# Shaping a minibinder for bacterioferritin

How does a small protein cover exposed methionine, valine and tryptophan side chains while accommodating the charges around them? This largely helical site on bacterioferritin, a bacterial iron-storage protein, poses that problem: nonpolar groups benefit from leaving water, whereas nearby glutamates and lysines are costly to bury without a partner.

The target sequence is: MVQKASSKLTDMLNKAIAREIQVSVQYMWQHVMAKGMNSAEVAEVFEEVAISEMKHAEKIAERIFYFDITPTTKPDPIKVGGTLAEMLEADAKAEEEAIDLYKQIIKQADSEGDSTTRLLFEQILADEEEHHDRFTTLLGK

The 87-residue starting binder is: RRRSDDDDDRERLAVFFFAGLVGYFPQNGIDLSIFRDLVSGSSAELRDKIAEYEDELPPEFVRVLTDYAPRLSDASLRFVRDYVERQ

Predicted starting complex, target first:
């Protein structure tokens, strides 16, 4: 039987896509700002994580398309500006919010017998925990 | 040139970034028609168009656009233009 998804799960997938678009743009913007502040290490982290988030958005969009649902193109609010510390604090918080959402998606997918979505988000969740660790490490936490 | 995969990822990210700006403009009250005009020409014209709008865009935004403009080829910019037209 072909896997189907509830509207609850597909709504959560679209929330995930909107968040991934947001942070991809946000981290790319921060990459430029950090370069302008002569902080090459921090700037490289922003770009590396931005690429990771772009790839997440692509994979999630492919999954929701499998369910014959058009992925959202509207990002969550993009938060830019401030000092490097303020940028890193906003990013760490964004990662914490994503970790919480993605744990909920894993639970929902599992309850629906959707092993492929569960596996996808377990892999993405591991990346988000790594991103969170990178940002908090740069903050000296 | 040896590392075309890294160059491809950086160009793809720039395309993704420019496409995502469709969301940023309305979130910040910037007329999307400005963005449509920015991407209306060739990649060679892009930097000059950004400069034409310098007084109408936030200064940090001008800097970000200027930094990413060189990553876009004519083909990449055409993709962005087509995407923006559909929004």

At the outset, binder helix 1 lays L13, F16, F17 and Y24 across the nonpolar patch, while helix 4 covers the area around target W29 and V32. Salt bridges line the border. All structures here are computer models, and the effects on binding are predicted from them rather than measured. Each design adds substitutions to the reference, the best binder so far, which is initially the starting sequence.

## 1. Y24F/R71S

Where does Y24F/R71S stand relative to the reference in predicted binding?

Level with it, so neither substitution is kept. On binder helix 1, F24 lacks the tyrosine hydroxyl but still meets target W29 and I78, and adds V80. On helix 4, the short S71 gives up the salt bridge to target E47. Either both changes matter little or they offset each other.

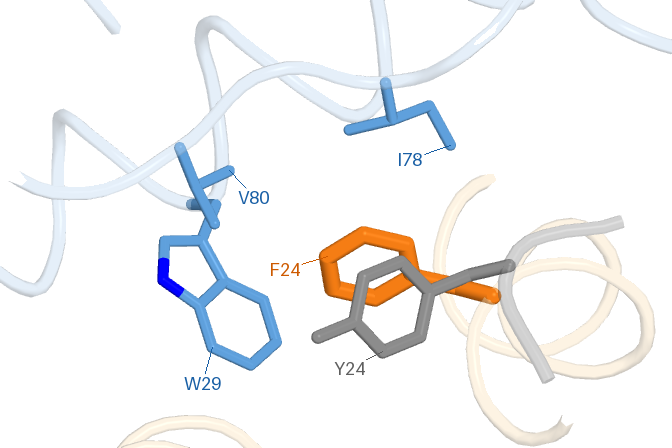
Y24F beside target W29, I78 and V80, with the old side chain gray, the new one orange and target residues blue. Throughout, dashed lines are the polar contacts of just the one model drawn; the text counts only contacts that most of the models share.

## 2. F17I

Is F17I expected to improve, impair or maintain binding?

It likely impairs binding and is dropped. F17, on binder helix 1, rests against target V25, M28 and W29. With isoleucine, the binder cannot be placed reliably. Both residues are hydrophobic, which suggests that the ring's shape and reach matter.

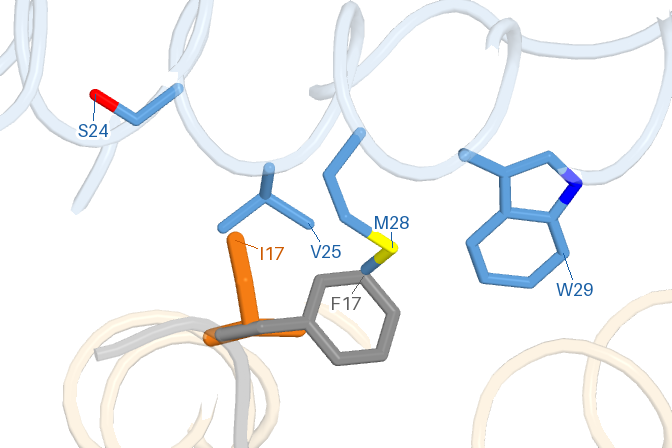
F17I with target S24, V25, M28 and W29.

## 3. F17Y/V64M

Is F17Y/V64M predicted to improve on the reference?

No, it is a large step backward, and the binding arrangement becomes uncertain. Y17 may push a hydroxyl into the nonpolar surface around target V25 and M28. On binder helix 4, methionine may be too long for the spot V64 occupies against target W29 and V32. The two effects cannot be separated.

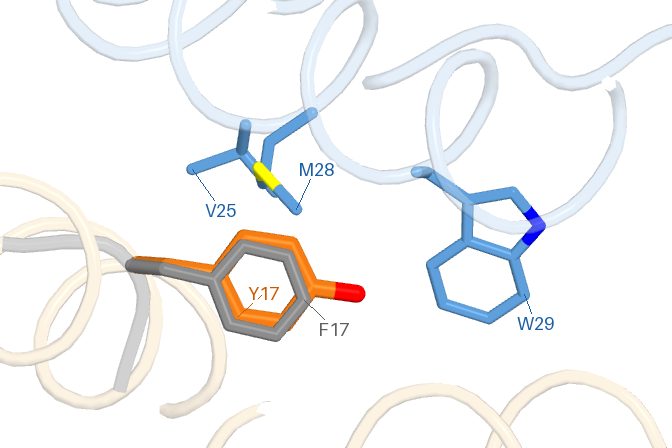
F17Y with target V25, M28 and W29.

## 4. R12K/Y83H

Does R12K/Y83H leave predicted binding unchanged?

Yes, essentially, and the reference stays. On binder helix 1, K12 retains arginine's contact with target M54 but loses its salt bridge to E58. On helix 5, H83 settles against target T73, which tyrosine only grazes. The bridge may be dispensable, or the closer contact may compensate.

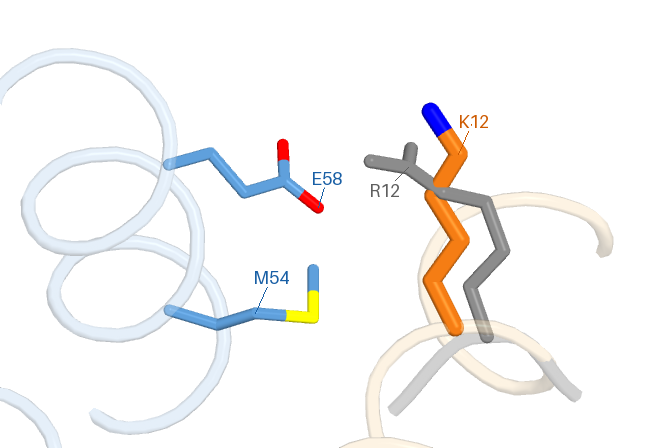
R12K with target M54 and E58.

## 5. R10V

What is the predicted consequence of R10V for target engagement?

Probably weaker engagement. R10, on binder helix 1, forms a salt bridge with target E47, whereas the short, uncharged valine merely brushes E47 and I51. Binder Y68 also loses its hydrogen bond to the backbone of target M28. A long, positive side chain appears to help seat this edge of the binder.

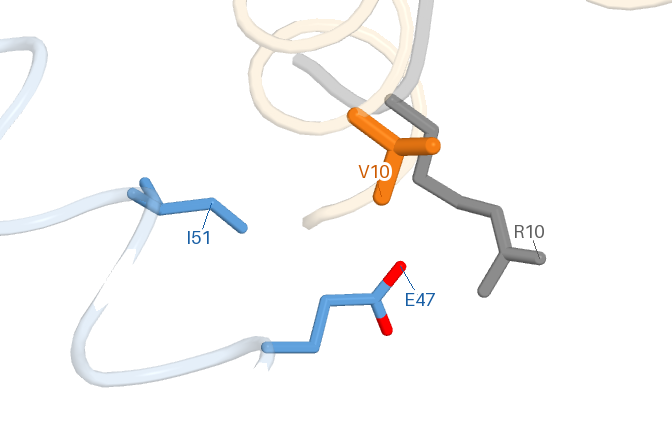
R10V with target E47 and I51.

## 6. D67Y

Where do the predictions place D67Y relative to the reference?

Far ahead, and it becomes the new reference. D67, on binder helix 4, touches target V32 and pairs with the charge of K35. Tyrosine surrenders that salt bridge but lies against target H31, V32 and K35, and hydrogen-bonds to H31. Its broad ring and polar tip plausibly suit this mixed surface better than a small carboxylate does.

More distant changes may contribute: binder Q27 now meets target P77, while binder Y83 leans on target T73 and binder Q87 hydrogen-bonds to it.

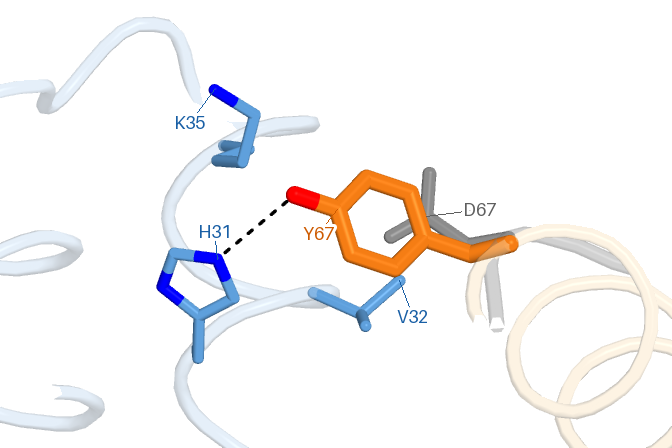
D67Y with target H31, V32 and K35.

## 7. L13M/Q87E

Should L13M/Q87E improve, impair or maintain modelled binding?

It likely maintains binding, so the reference still carries D67Y alone. L13, on binder helix 1, contacts target M28, A50, I51 and M54; methionine contacts M28, E47 and I51, and seems an adequate nonpolar replacement. At the binder's tail, E87 loses the hydrogen bond to target T73. Binder F16 gains contact with target M28, and binder R71 loses its bridge to target E47.

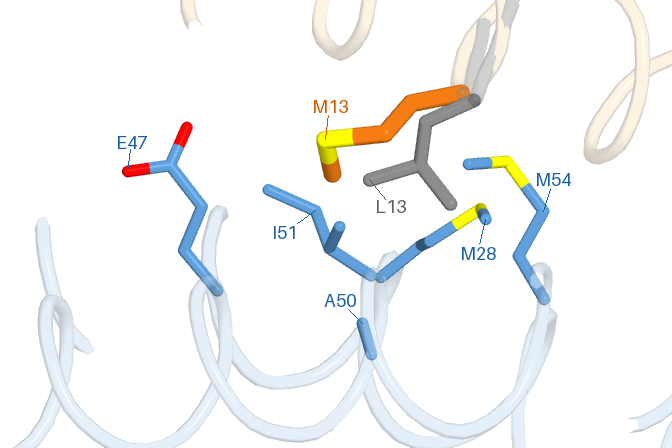
L13M with target M28, E47, A50, I51 and M54.

## 8. D6R/F25L

Is D6R/F25L predicted to be an improvement on the reference?

Yes, and both substitutions join D67Y in the new reference. Neither helix 1 position contacts the target consistently, before or after, so direct contacts do not explain the gain. Elsewhere, target W29 acquires a contact with binder L21 and a hydrogen bond with binder E60, while binder Q87 loses its bond to target T73. Altered charge or helix seating could be responsible, but neither substitution can be credited alone.

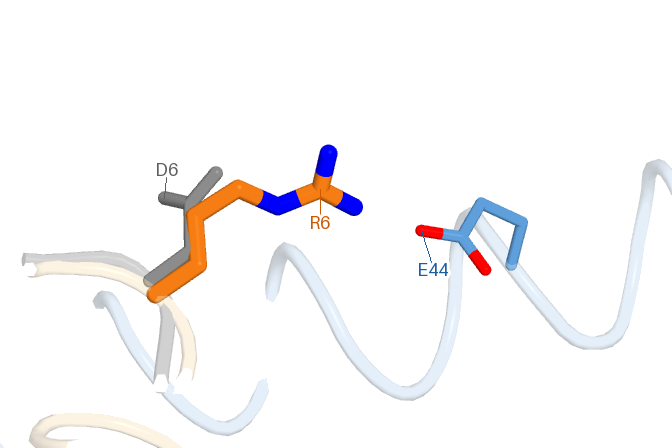
D6R with target E44.

## 9. G23A

Does G23A leave computed binding unchanged?

No, binding goes down. G23, on binder helix 1, skims target P75, and alanine makes fuller contact. Binder F17 also regains target W29, but binder Q27 leaves target P77 and binder E60 loses its hydrogen bond to W29. The added methyl may nudge the helix away from a better fit.

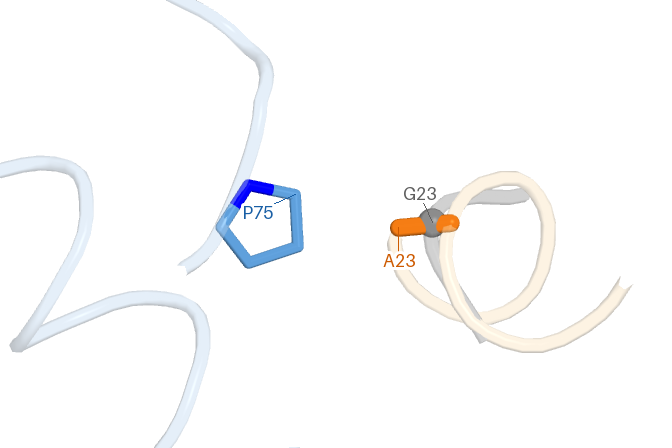
G23A with target P75.

## 10. F17V/F35L

How is F17V/F35L predicted to affect target engagement?

Engagement is probably much weaker. In the reference, binder F17 spans target V25 and M28; valine reaches only M28. Position 35, on binder helix 2, has no lasting target contact in either form. Binder L21 loses its contact with target W29, and the hydrogen bonds from binder E60 to W29 and binder Q27 to the target I78 backbone disappear. Removing the ring may unsettle the surrounding interface.

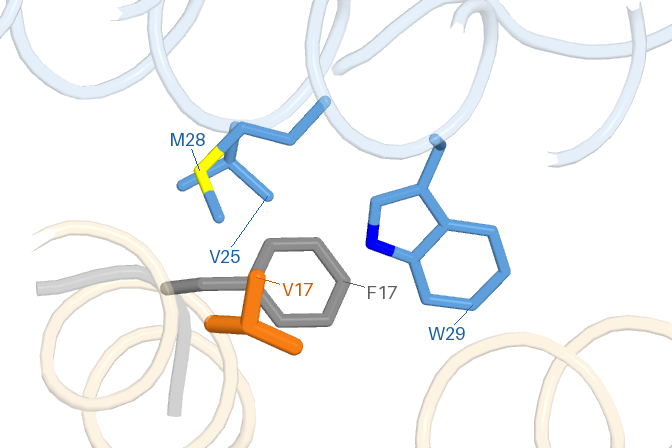
F17V with target V25, M28 and W29.

## 11. N28R

Where does N28R stand against the reference in predicted binding?

About level, and it is not kept. N28, on binder helix 1, makes no sustained target contact, and arginine only grazes target W29. That tryptophan gains contact with binder F17 while losing binder L21 and the hydrogen bond from binder E60, apparently an even exchange.

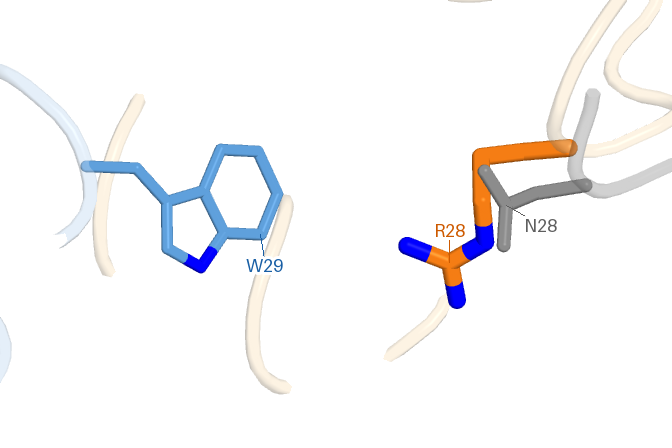
N28R with target W29.

## 12. F17V/V80I

Is F17V/V80I expected to improve, impair or maintain binding?

It likely impairs binding severely. Binder V17 again holds target M28 but loses V25, while position 80 on binder helix 5 makes no regular target contact with either side chain. Binder Q27 parts from target P77, and binder E60 no longer hydrogen-bonds to target W29. The smaller residue at 17 is the likelier cause.

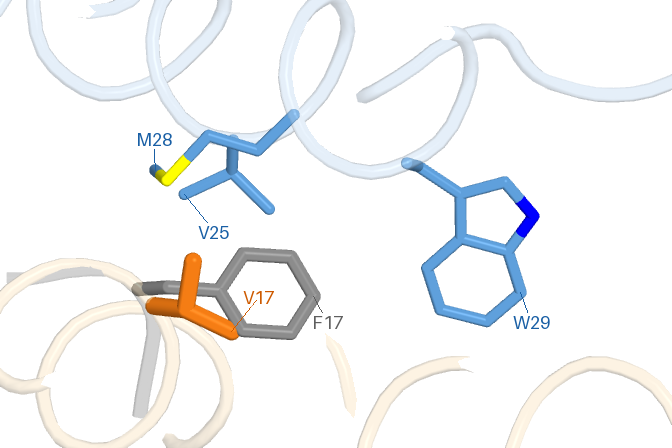
F17V beside target V25, M28 and W29.

## 13. L21P

Do the predictions make L21P an improvement on the reference?

No, it is a major step backward. Binder L21 rests on target W29, and proline loses that contact. Hydrogen bonds from binder Q27 and E60 to the target also vanish, although binder Y83 gains one to the backbone of target T73. Proline lacks the backbone NH that helical hydrogen bonding needs, so it probably distorts helix 1.

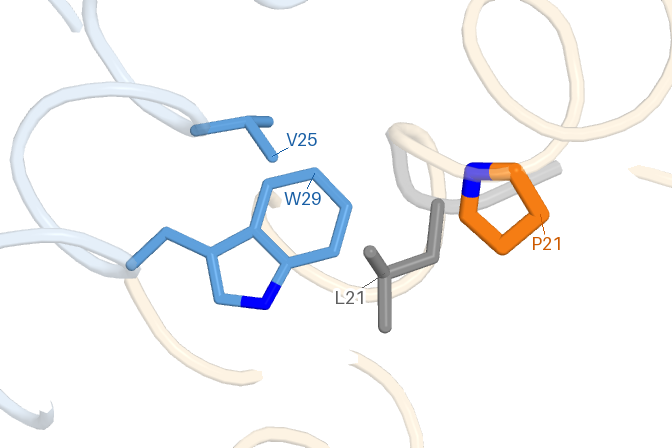
L21P with target V25 and W29.

## 14. F17V/L77R

Is predicted binding unchanged by F17V/L77R?

No, it falls sharply. Here binder V17 keeps target V25 and loses M28, again failing to span both. Binder Q27 leaves target P77, and binder E60 and Y68 lose their hydrogen bonds to the target. Position 77, on helix 5, has no persistent target contact before or after, though a charge there might disturb the binder's own fold.

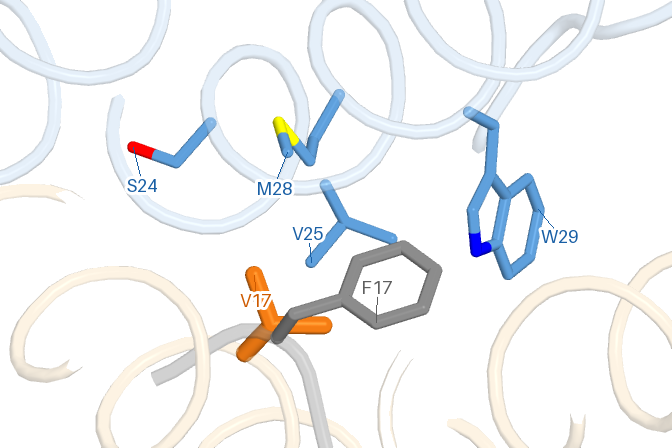
F17V with target S24, V25, M28 and W29.

## 15. R63K

What does R63K do to predicted target engagement?

Probably nothing appreciable, so the reference stays. R63, on binder helix 4, lies against target M33, and lysine contacts both V32 and M33. Each offers a hydrocarbon stem ending in a positive charge, which may make them interchangeable here.

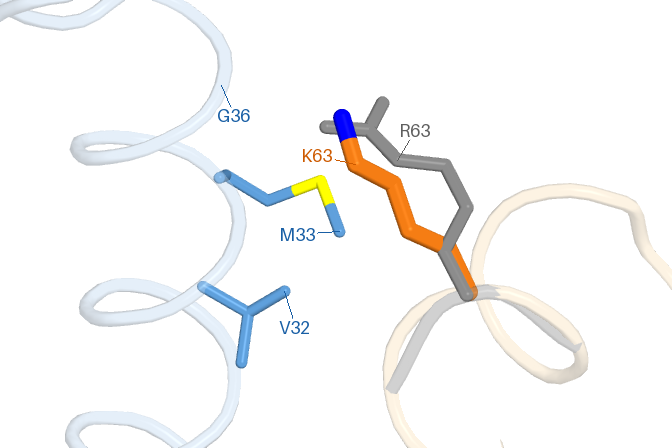
R63K with target V32, M33 and G36.

## 16. Y24F

Where does Y24F alone stand relative to the reference in modelled binding?

Level with it, and it is not adopted. The helix 1 ring again keeps target W29 and I78 and adds V80, so the hydroxyl appears unnecessary. Binder Q27 and R63 lose contact with target P77 and M33, respectively, and binder E60 loses its hydrogen bond to W29. Such losses alone therefore seem insufficient to explain the setbacks in other designs.

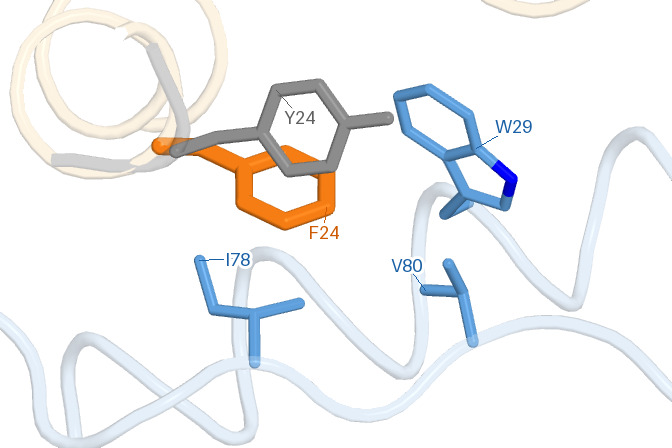
Y24F with target W29, I78 and V80.

## 17. G20L/Y24I

Would G20L/Y24I improve, impair or maintain predicted binding?

It likely impairs binding. On binder helix 1, G20 lightly touches target I21, V25, P75 and I78; leucine presses against I21 and V25. Isoleucine at binder position 24 meets target V25 and P75 in place of W29 and I78. Binder L21 and Q27 lose their contacts with target W29 and P77, and binder E60 its hydrogen bond. Crowding at 20, loss of the ring at 24, or both could be responsible.

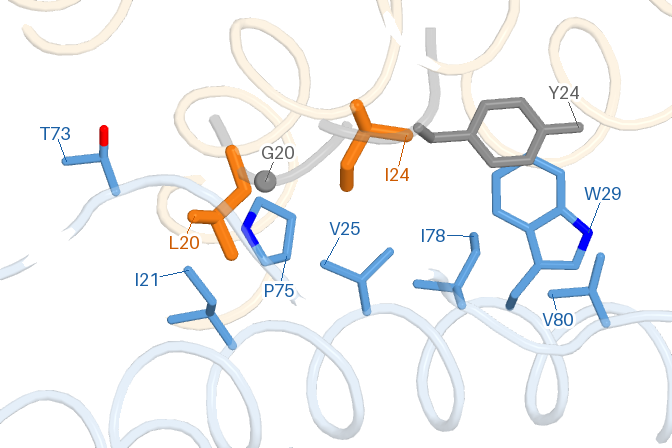
G20L/Y24I with target I21, V25, W29, T73, P75, I78 and V80.

## Which design comes out best?

Design 8, carrying D6R/F25L/D67Y, is predicted to bind far better than the starting binder, and its interface is modelled with confidence.

Its sequence is: RRRSDRDDDRERLAVFFFAGLVGYLPQNGIDLSIFRDLVSGSSAELRDKIAEYEDELPPEFVRVLTYYAPRLSDASLRFVRDYVERQ

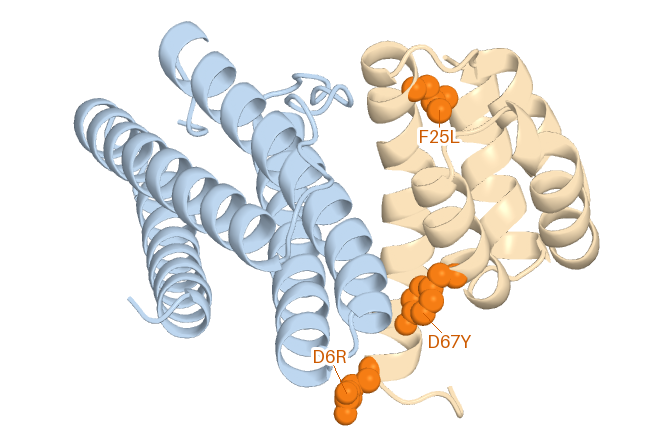
The whole final complex, with the target pale blue, the binder pale orange and the D6R/F25L/D67Y side chains as orange spheres.

## What does this target want from a binder?

The predictions favor a nonpolar face on binder helix 1, centered on phenylalanine at 17 across target V25 and M28. Around it lie F16, leucine or methionine at 13, leucine at 21 and an aromatic ring at 24. On helix 4, they strongly favor tyrosine at 67 against target H31, V32 and K35, with binder F61, V64 and Y68 covering the neighboring surface.

At the charged border, they favor keeping binder R10 opposite target E44 and E47, while the salt bridges from binder R12 and R71 look more negotiable. Position 63 accepts arginine or lysine, and R6 and L25 are favored together, apparently through indirect effects.

The predictions argue against replacing F17 with a smaller, branched residue, putting proline at 21 or enlarging G23, and against the pairs F17Y/V64M and G20L/Y24I. Added contact seems to pay only when the rest of the binder remains well seated.